Substitutions in a 72-residue minibinder against a DUF222 domain-containing protein

The target is a DUF222 domain-containing protein from Pseudonocardia; the sequence shown may be only one domain of it.

Target: MPTGRLAPAQRLLTEALDTLDHAAGPAAGDTEMLSVLTVCEGAARRLDLIAVHTVAALQRRGVFADRGYRNPIGAVADLLGCEWADARRRVLGAQQVCQRVGLDGTVLPPRLPATAAAFEDGRIGLRHVEVIGKVLGTD

Starting binder: DALAAFAFDALFKIDASDEIIKEVVKAYLENGDNGKSKDKIIKKLEKRKEAAKSPKIKEFLSKVIEFYKELR

Computed backbone of the complex, before any changes:
């Protein structure tokens, strides 16, 4: 990921979410409300993609171990203040759909390339990735 | 093997694309297939397809069976 322009990104995200919230106001018609719901789902999938990529990068860099965590799921749960299941979903998702790095530094494709492509494109969400992982017994 | 047939029902419920279904089939074939397992899985999937009442589930299972046959 490029180095930090986080503060500008946070301002833009806040403005976009406020606008979306106002678009779903009392004056919105049914078609507009359905569109807002669809936009919200797409945005949530995109945020999950970024989060999953970030978890993969933090794990690769050894950041969780540097902070004293032995278990990356526990680290994510603690750092985000989220339930174990939510943290697990992100950590296992990262293992399944992100590029991997071998011991020799070789970049390897995701364990589930077709699933990863669909997730990257927003055609499926993180919960769909979780189902596929359970079906394969890789979680 | 009956467990595998129910696992594919989960893929139907999430409306998995052909590429994802093929990915799962390839993984099953790699993990346990010695030729005999493949034929047994196809036979069980055919029985599941025959028992299914929904035309959409029948069509989905036909697709899964076809992928198993193609990825010999």

Everything here is computed, structures and outcomes alike: a structure prediction model, not a lab assay, decides whether a variant counts as better or worse.

1. With I14L/D15G/V25I/F67A on board, the binder's engagement with the target was predicted to be badly impaired, so the starting design stayed the baseline. Only one of the four positions had been touching the target. I14, in helix 1, packed against target H128, V131 and I132, while D15 (loop), V25 (helix 2) and F67 (helix 4) had no lasting contact. The model could not place the variant with confidence, so its new contacts are unknown. F67A removed a large aromatic side chain away from the interface, which may have hurt the binder's own packing, but nothing here separates that from the other three substitutions.

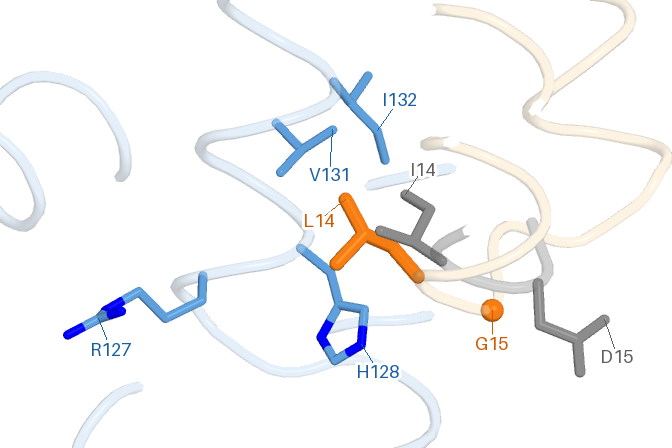
Close-up of I14L and D15G, with the variant laid onto the earlier design's pose, near target R127, H128, V131 and I132; the old side chains are gray, the new ones orange and the target's residues blue. These views use one predicted model apiece and draw its polar contacts as dashes; a bond that most other predictions lack is treated as absent in the text.

2. A10G/E19L/I20L/Y28V: predicted binding deteriorated sharply versus the baseline, which was kept. In helix 2, I20 had packed on target A114, T115, I124 and I132, and Y28 had packed on target V135 while its side chain H-bonded to that residue's backbone. A10 in helix 1 and E19 in helix 2 only grazed the target, at V131/V135 and A114 respectively. No trustworthy pose came back for the variant. Valine has no polar group in its side chain, so Y28V necessarily gave up that H-bond, and this may have contributed. The four substitutions can't be ranked against each other.

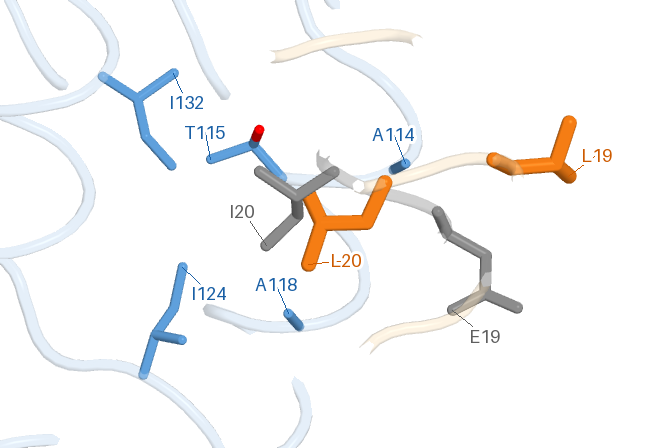
Close-up of I20L and E19L near target A114, T115, A118, I124 and I132.

3. What A10I/V24R/Y28F produced, where the target was concerned, was weaker predicted binding, though not a collapse; the baseline stood. This time the pose was readable, and it had shifted. I10 now packed on target V131. R24, replacing a valine that had packed on target L136, lay against I132 and H-bonded to the backbone of K134. L11 also picked up I132. On the other side of the ledger, F28 lost both the H-bond and the packing at V135, A7 lost V135, and I14 lost V131 and I132. My inference is that the new contacts did not make up for the nonpolar ones lost along helix 1.

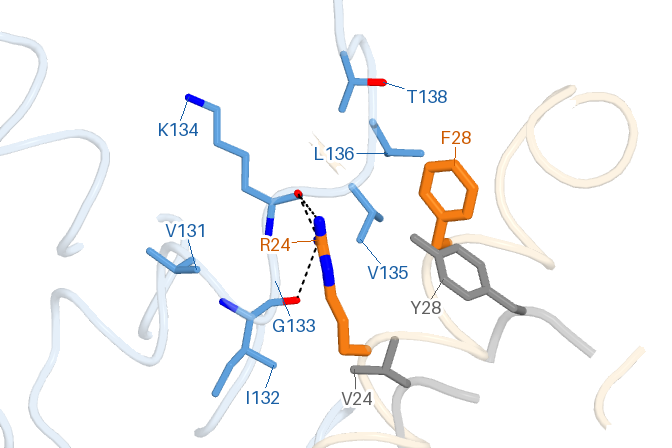
Close-up of V24R and Y28F near target V131, I132, G133, K134, V135, L136 and T138.

4. As for A7W/I20Y/E23D, the binder ended up much worse off in the predictions, and the baseline did not change. All three positions had been in contact. A7 packed on target V135, and I20 sat against A114, T115, I124 and I132. E23, in helix 2, was the busiest: it packed on L112 and A114, and its side chain H-bonded to T115 and to the backbone of A114 and T115. The variant's interface could not be modelled reliably. Aspartate keeps the negative charge of glutamate but is shorter, so it may not have reached the same partners. The bulkier W7 and Y20 remain equally open suspects.

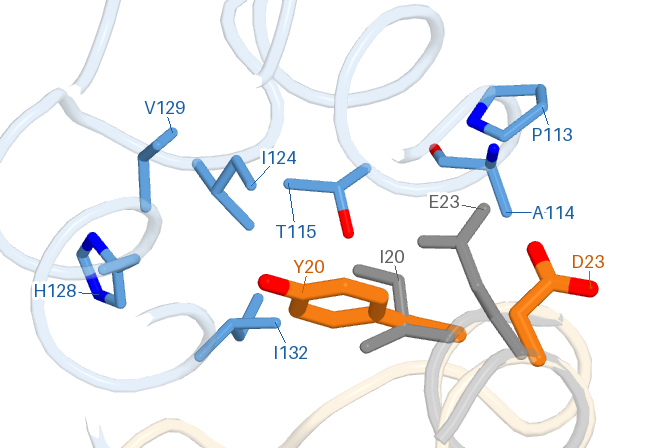
Close-up of I20Y and E23D, with the variant laid onto the earlier design's pose, near target P113, A114, T115, I124, H128, V129 and I132.

5. Once the binder took on F6E/A7R/A10L/A27K, its engagement with the target was predicted to be enhanced, and this variant became the new baseline. K27, in helix 2, replaced an alanine that only brushed target L136; the lysine packed on L112 and L136 and H-bonded to the backbone of R111. In helix 1, L10 now packed on target V135, R7 kept the V135 contact that A7 had made, and neighboring L11 gained V135 as well. E6 touched nothing on the target, just like F6 before it. I20 gave up A114. The likely reason is reach: longer side chains at 10 and 27 could touch what alanine barely met. The credit still belongs to the set, not to any one member.

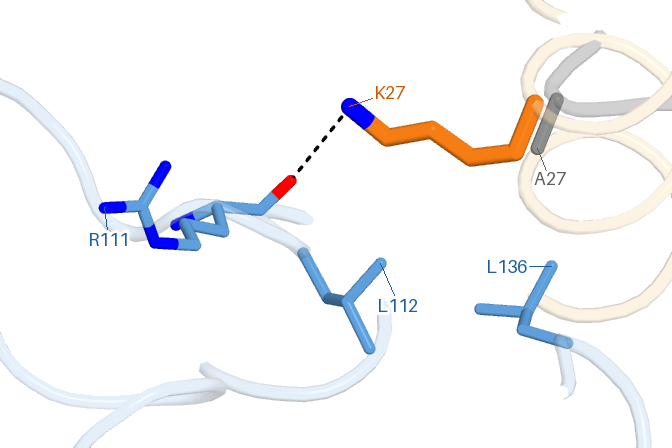
Close-up of A27K near target R111, L112 and L136.

6. D9E/R72Q: predicted binding improved over the baseline, so this pair was carried forward. The contacts don't explain why. D9, in helix 1, had no lasting contact with the target, and neither did E9. The same was true of R72 and Q72 in the loop at the end of the chain. D9E kept the negative charge on a slightly longer side chain, while R72Q removed a positive charge. Either could have acted indirectly, through the binder itself, but that is a guess.

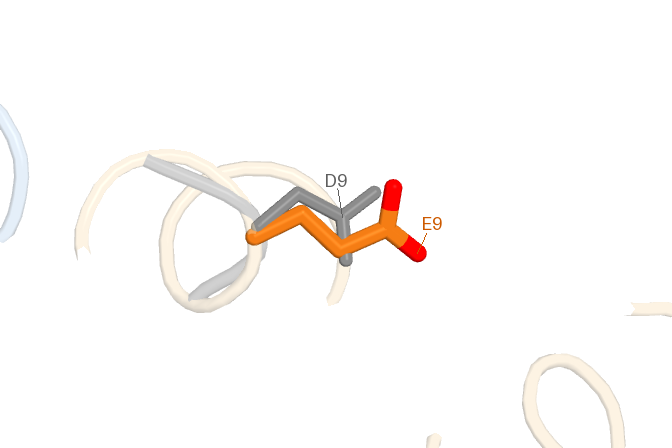
Close-up of D9E, with no target residue close enough to be drawn.

7. What A4P/A51K/E66K produced, where the target was concerned, was essentially unaltered predicted binding, and the baseline stayed as it was. The three positions lie in helix 1, helix 3 and helix 4, and none contacted the target before or after. Two of the substitutions changed charge, with A51K adding a positive one and E66K reversing a negative one. Distance from the interface is the probable reason that so little happened.

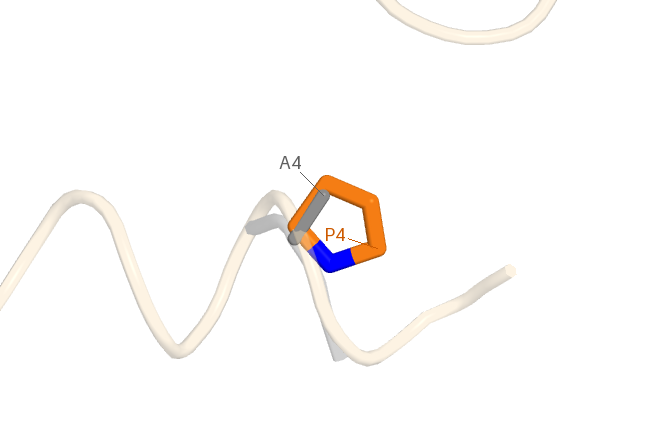
Close-up of A4P, with no target residue close enough to be drawn.

8. As for L11E/I14M/E23R, the binder ended up predicted to bind far worse, and the baseline was retained. Before the change, L11 packed on target V135, and I14 on H128, V131 and I132. E23 packed on L112, P113 and A114 and held its side-chain H-bonds to T115 and to the backbone of A114 and T115. Afterward there was no dependable pose to read. E23R reversed the charge at a position that had been H-bonding through its side chain, which plausibly disrupted that network. L11E, which set a charge where a nonpolar side chain had met a valine, can't be excluded as the cause.

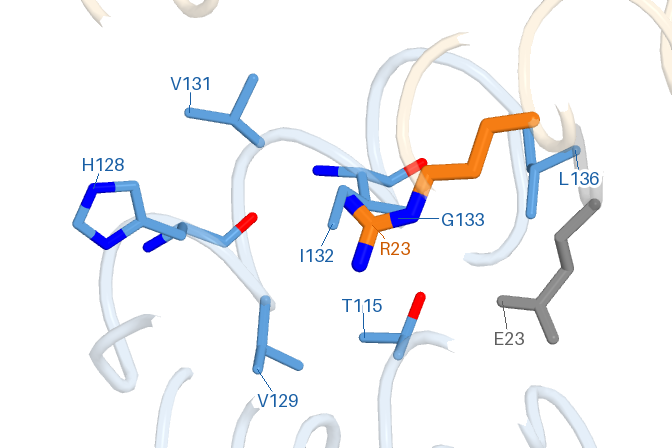
Close-up of E23R, with the variant laid onto the earlier design's pose, near target T115, H128, V129, V131, I132, G133 and L136.

9. With F12Y/G32R/Y68F in place, the binder's engagement with the target was predicted to be enhanced again, and the variant became the baseline. The substituted residues themselves did little at the interface. Y12 (helix 1) and F68 (helix 4) made no lasting contact, and R32, in helix 2, merely skimmed target L136. The changes came from residues that had not been altered: F8 gained V135, L10 gained V131 and E19 gained A114. Meanwhile Y28 lost its H-bond to the V135 backbone and its firm packing on V135 and L136. The added nonpolar contact from helix 1 may have outweighed that loss, but which substitution brought it about is unclear.

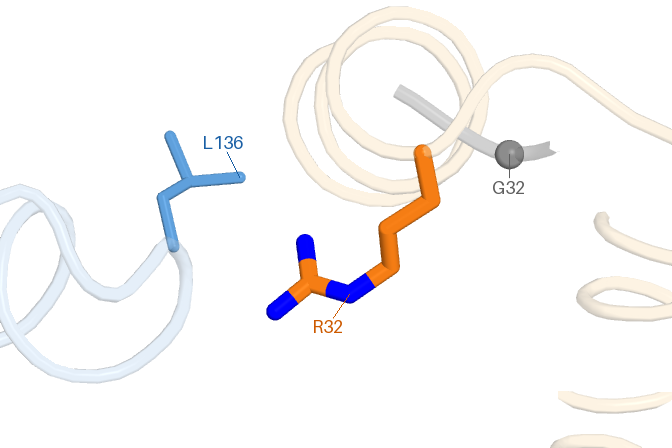
Close-up of G32R, with the old binder laid onto the new pose, near target L136.

10. L11F/I14S/E19M/Y28F: predicted binding deteriorated heavily versus the baseline, which held its place. L11 had packed on target V135, I14 on H128, V131 and I132, and E19 on A114, while Y28 was by now only lightly in touch with V135 and L136. The model gave no reliable placement for the variant. I14S put a small polar side chain where a larger nonpolar one had met two nonpolar target residues, and that is a reasonable suspect. The other three substitutions came along with it, so the blame is shared.

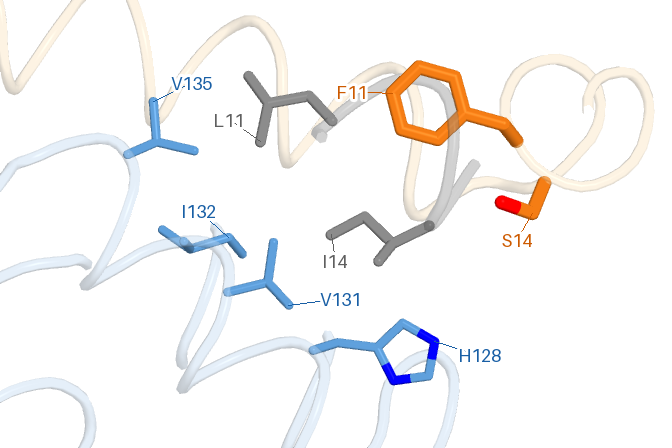
Close-up of L11F and I14S, with the variant laid onto the earlier design's pose, near target H128, V131, I132 and V135.

11. What R7Q/F8M/I20S/E23S produced, where the target was concerned, was far weaker predicted binding, and the baseline remained. R7 and F8 had both packed on target V135 from helix 1. From helix 2, I20 packed on T115, I124 and I132, and E23 made its packing contacts with L112, P113 and A114 along with its H-bonds to A114 and T115. None of this could be traced in the variant, whose pose was too uncertain. Serine is much smaller than either I20 or E23, so both sites probably lost contact. How much R7Q and F8M added can't be told.

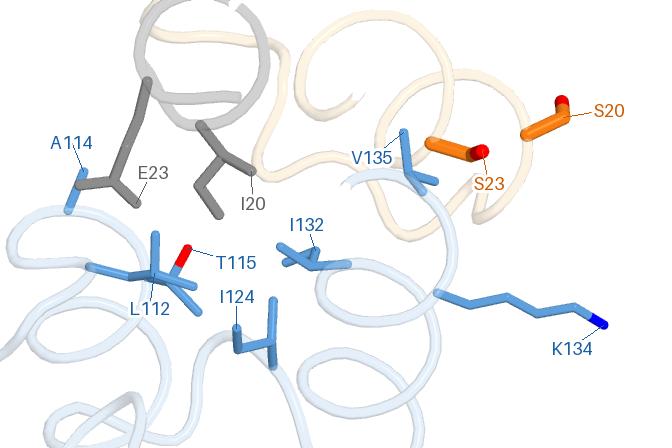
Close-up of E23S and I20S, with the variant laid onto the earlier design's pose, near target L112, A114, T115, I124, I132, K134 and V135.

12. As for A51K/E66K, the binder ended up predicted to bind about as well as before, and the baseline was not replaced. These two had appeared earlier alongside A4P, with the same result. Position 51 in helix 3 and position 66 in helix 4 were both clear of the target, with either side chain. Being remote from the interface, they likely had little there to disturb, even with the change in charge.

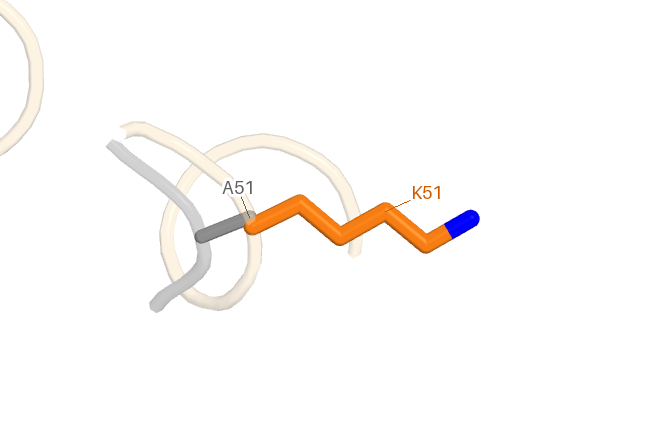
Close-up of A51K, with no target residue close enough to be drawn.

13. After the binder took on L10I/I14F/E23Y/V24I, its engagement with the target was predicted to be severely impaired, and the baseline stayed put. All four positions were in use: L10 on target V131 and V135, I14 on H128, V131 and I132, V24 on V135 and L136, and E23 on L112, P113 and A114 with its H-bonds to A114 and T115. The new interface could not be predicted with confidence. Three of the substitutions swapped one nonpolar side chain for another. E23Y was the larger chemical change, replacing a charged side chain with an uncharged aromatic one, and may have cost the most, though this variant can't prove it.

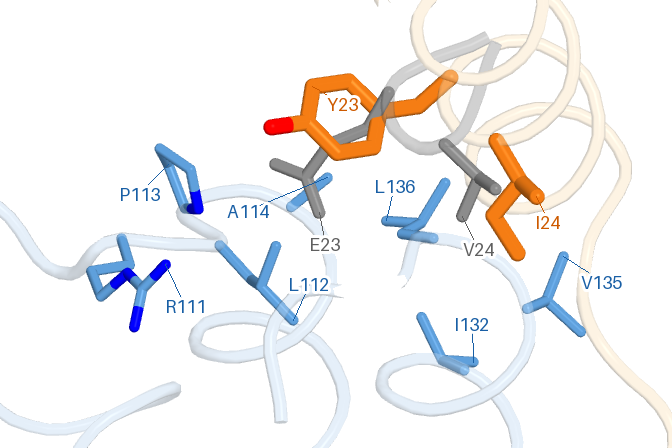
Close-up of E23Y and V24I near target R111, L112, P113, A114, I132, V135 and L136.

14. F8N/L10R/E19Q/N31Q: predicted binding deteriorated greatly versus the baseline, which was kept. F8 had packed on target V135, L10 on V131 and V135, and E19 on A114, while N31, near the end of helix 2, had only slight contact with L136 and T138. No pose could be trusted afterward. F8N and L10R placed a polar and a charged side chain against target valines, a poor match in polarity that may well have mattered. E19Q, which removed a negative charge, was tested only in this company.

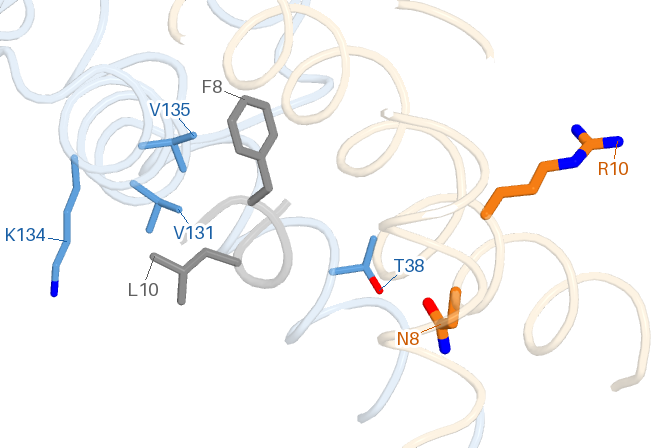
Close-up of F8N and L10R, with the variant laid onto the earlier design's pose, near target T38, V131, K134 and V135.

15. What D1G/I41A/V64A produced, where the target was concerned, was weaker predicted binding, and the baseline was left alone. None of the three touched the target before or after: D1 is in the loop at the start of the chain, I41 in helix 3 and V64 in helix 4. The contacts therefore give no direct explanation. I41A and V64A both trimmed nonpolar bulk, which might have loosened the packing of the binder's own helices.

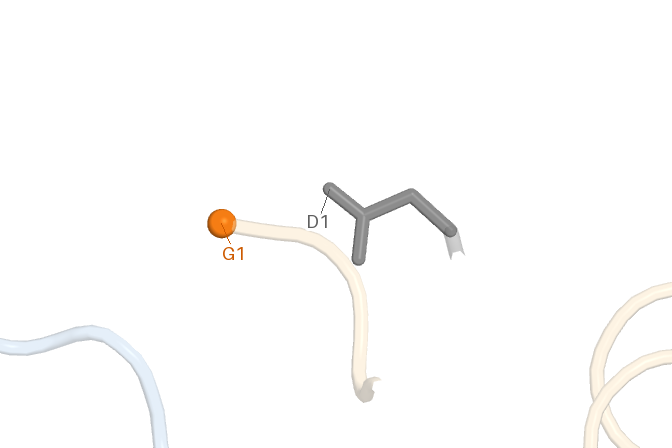
Close-up of D1G, with the old binder laid onto the new pose and no target residue close enough to be drawn.

16. As for L10A/K36G/R48Y, the binder ended up predicted to bind about as well as before, so the baseline did not move. L10 had packed on target V131 and V135; A10 made only faint contact with the same two. K36G and R48Y, both in helix 3, were out of the target's reach throughout. Alanine is smaller but still nonpolar, which may be why the site tolerated it. The result also suggests that L10's fuller packing was not essential in this baseline.

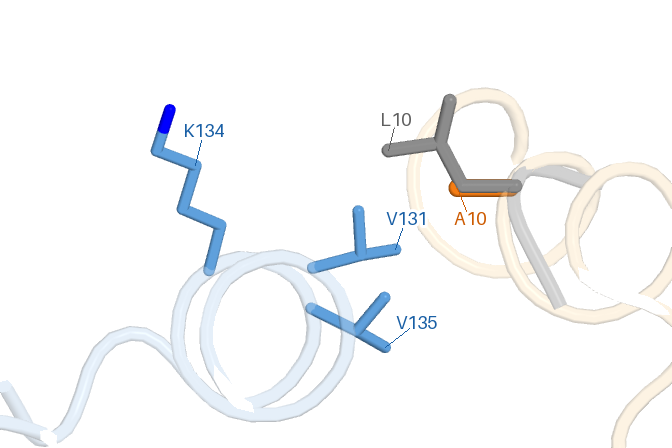
Close-up of L10A near target V131, K134 and V135.

17. With D15G/K26A introduced, the binder's engagement with the target was predicted to be preserved, and the baseline stayed unchanged. D15, in the loop after helix 1, and K26, in helix 2, had no lasting contact with the target, and their replacements had none either. Each substitution removed a charge, apparently at little cost away from the interface. D15G was also part of the first variant, so it is less likely to have caused that failure alone, although the baseline was different then.

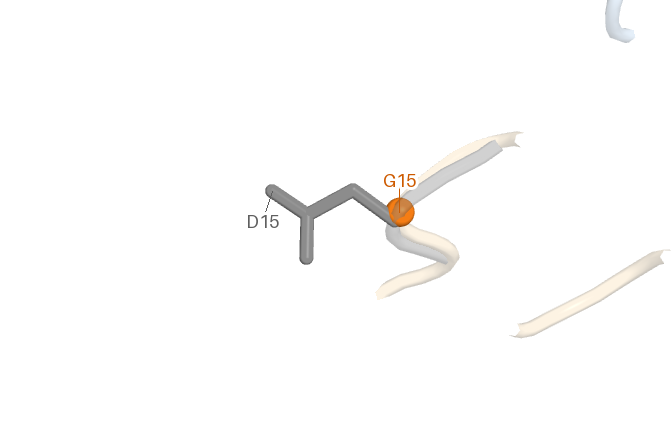
Close-up of D15G, with no target residue close enough to be drawn.

The overall best is the variant from paragraph 9, which carries F6E/A7R/D9E/A10L/F12Y/A27K/G32R/Y68F/R72Q relative to the start and is predicted to bind far better than it.

Final binder: DALAAERFELLYKIDASDEIIKEVVKKYLENRDNGKSKDKIIKKLEKRKEAAKSPKIKEFLSKVIEFFKELQ

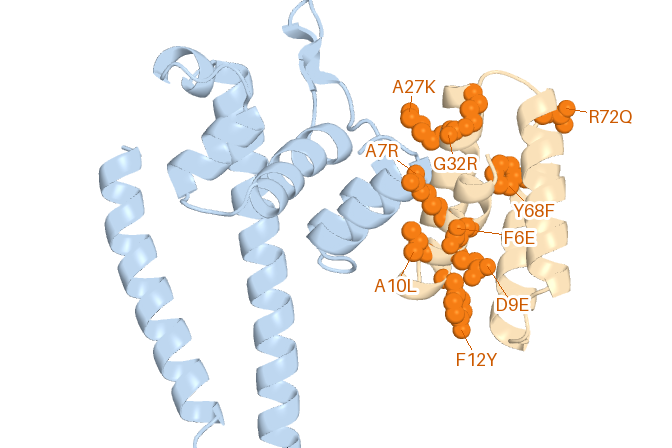
The whole final complex, with the target in pale blue, the binder in pale orange and the side chains that differ from the start as orange spheres.

What the predictions favor for this target is a binder that meets it with two helices. Helix 1 should offer mostly nonpolar side chains to target V131, I132 and V135. I14 is the firmest case: L, M, S and F there all came in variants that fell far behind, though never alone. F8 and L11 look worth keeping on the same shared evidence. Position 10 accepted L or A, while variants with G, I or R there did worse. R7 also packs on V135, so a long charged side chain can fit at that edge.

In helix 2, the predictions favor E23 above all, for its packing on L112, P113 and A114 and its side-chain H-bonds to A114 and T115. D, R, S and Y all appeared in heavily weakened variants, again in company. I20 should stay nonpolar and probably stay isoleucine, since even L was in a failed set. V24 and E19 are best left alone, on thinner evidence. K27 is a promising way to reach the R111 backbone, L112 and L136, although it was never tested by itself. Y28 is less certain: variants that replaced it did worse, yet its contacts faded in the final design without harm.

The things to avoid are polar or charged side chains facing the target valines, any swap at E23, and several changes to contact residues at once. Away from the interface, positions 51 and 66 tolerated new charges, but trimming nonpolar residues such as I41 and V64 carries a predicted risk even though neither touches the target.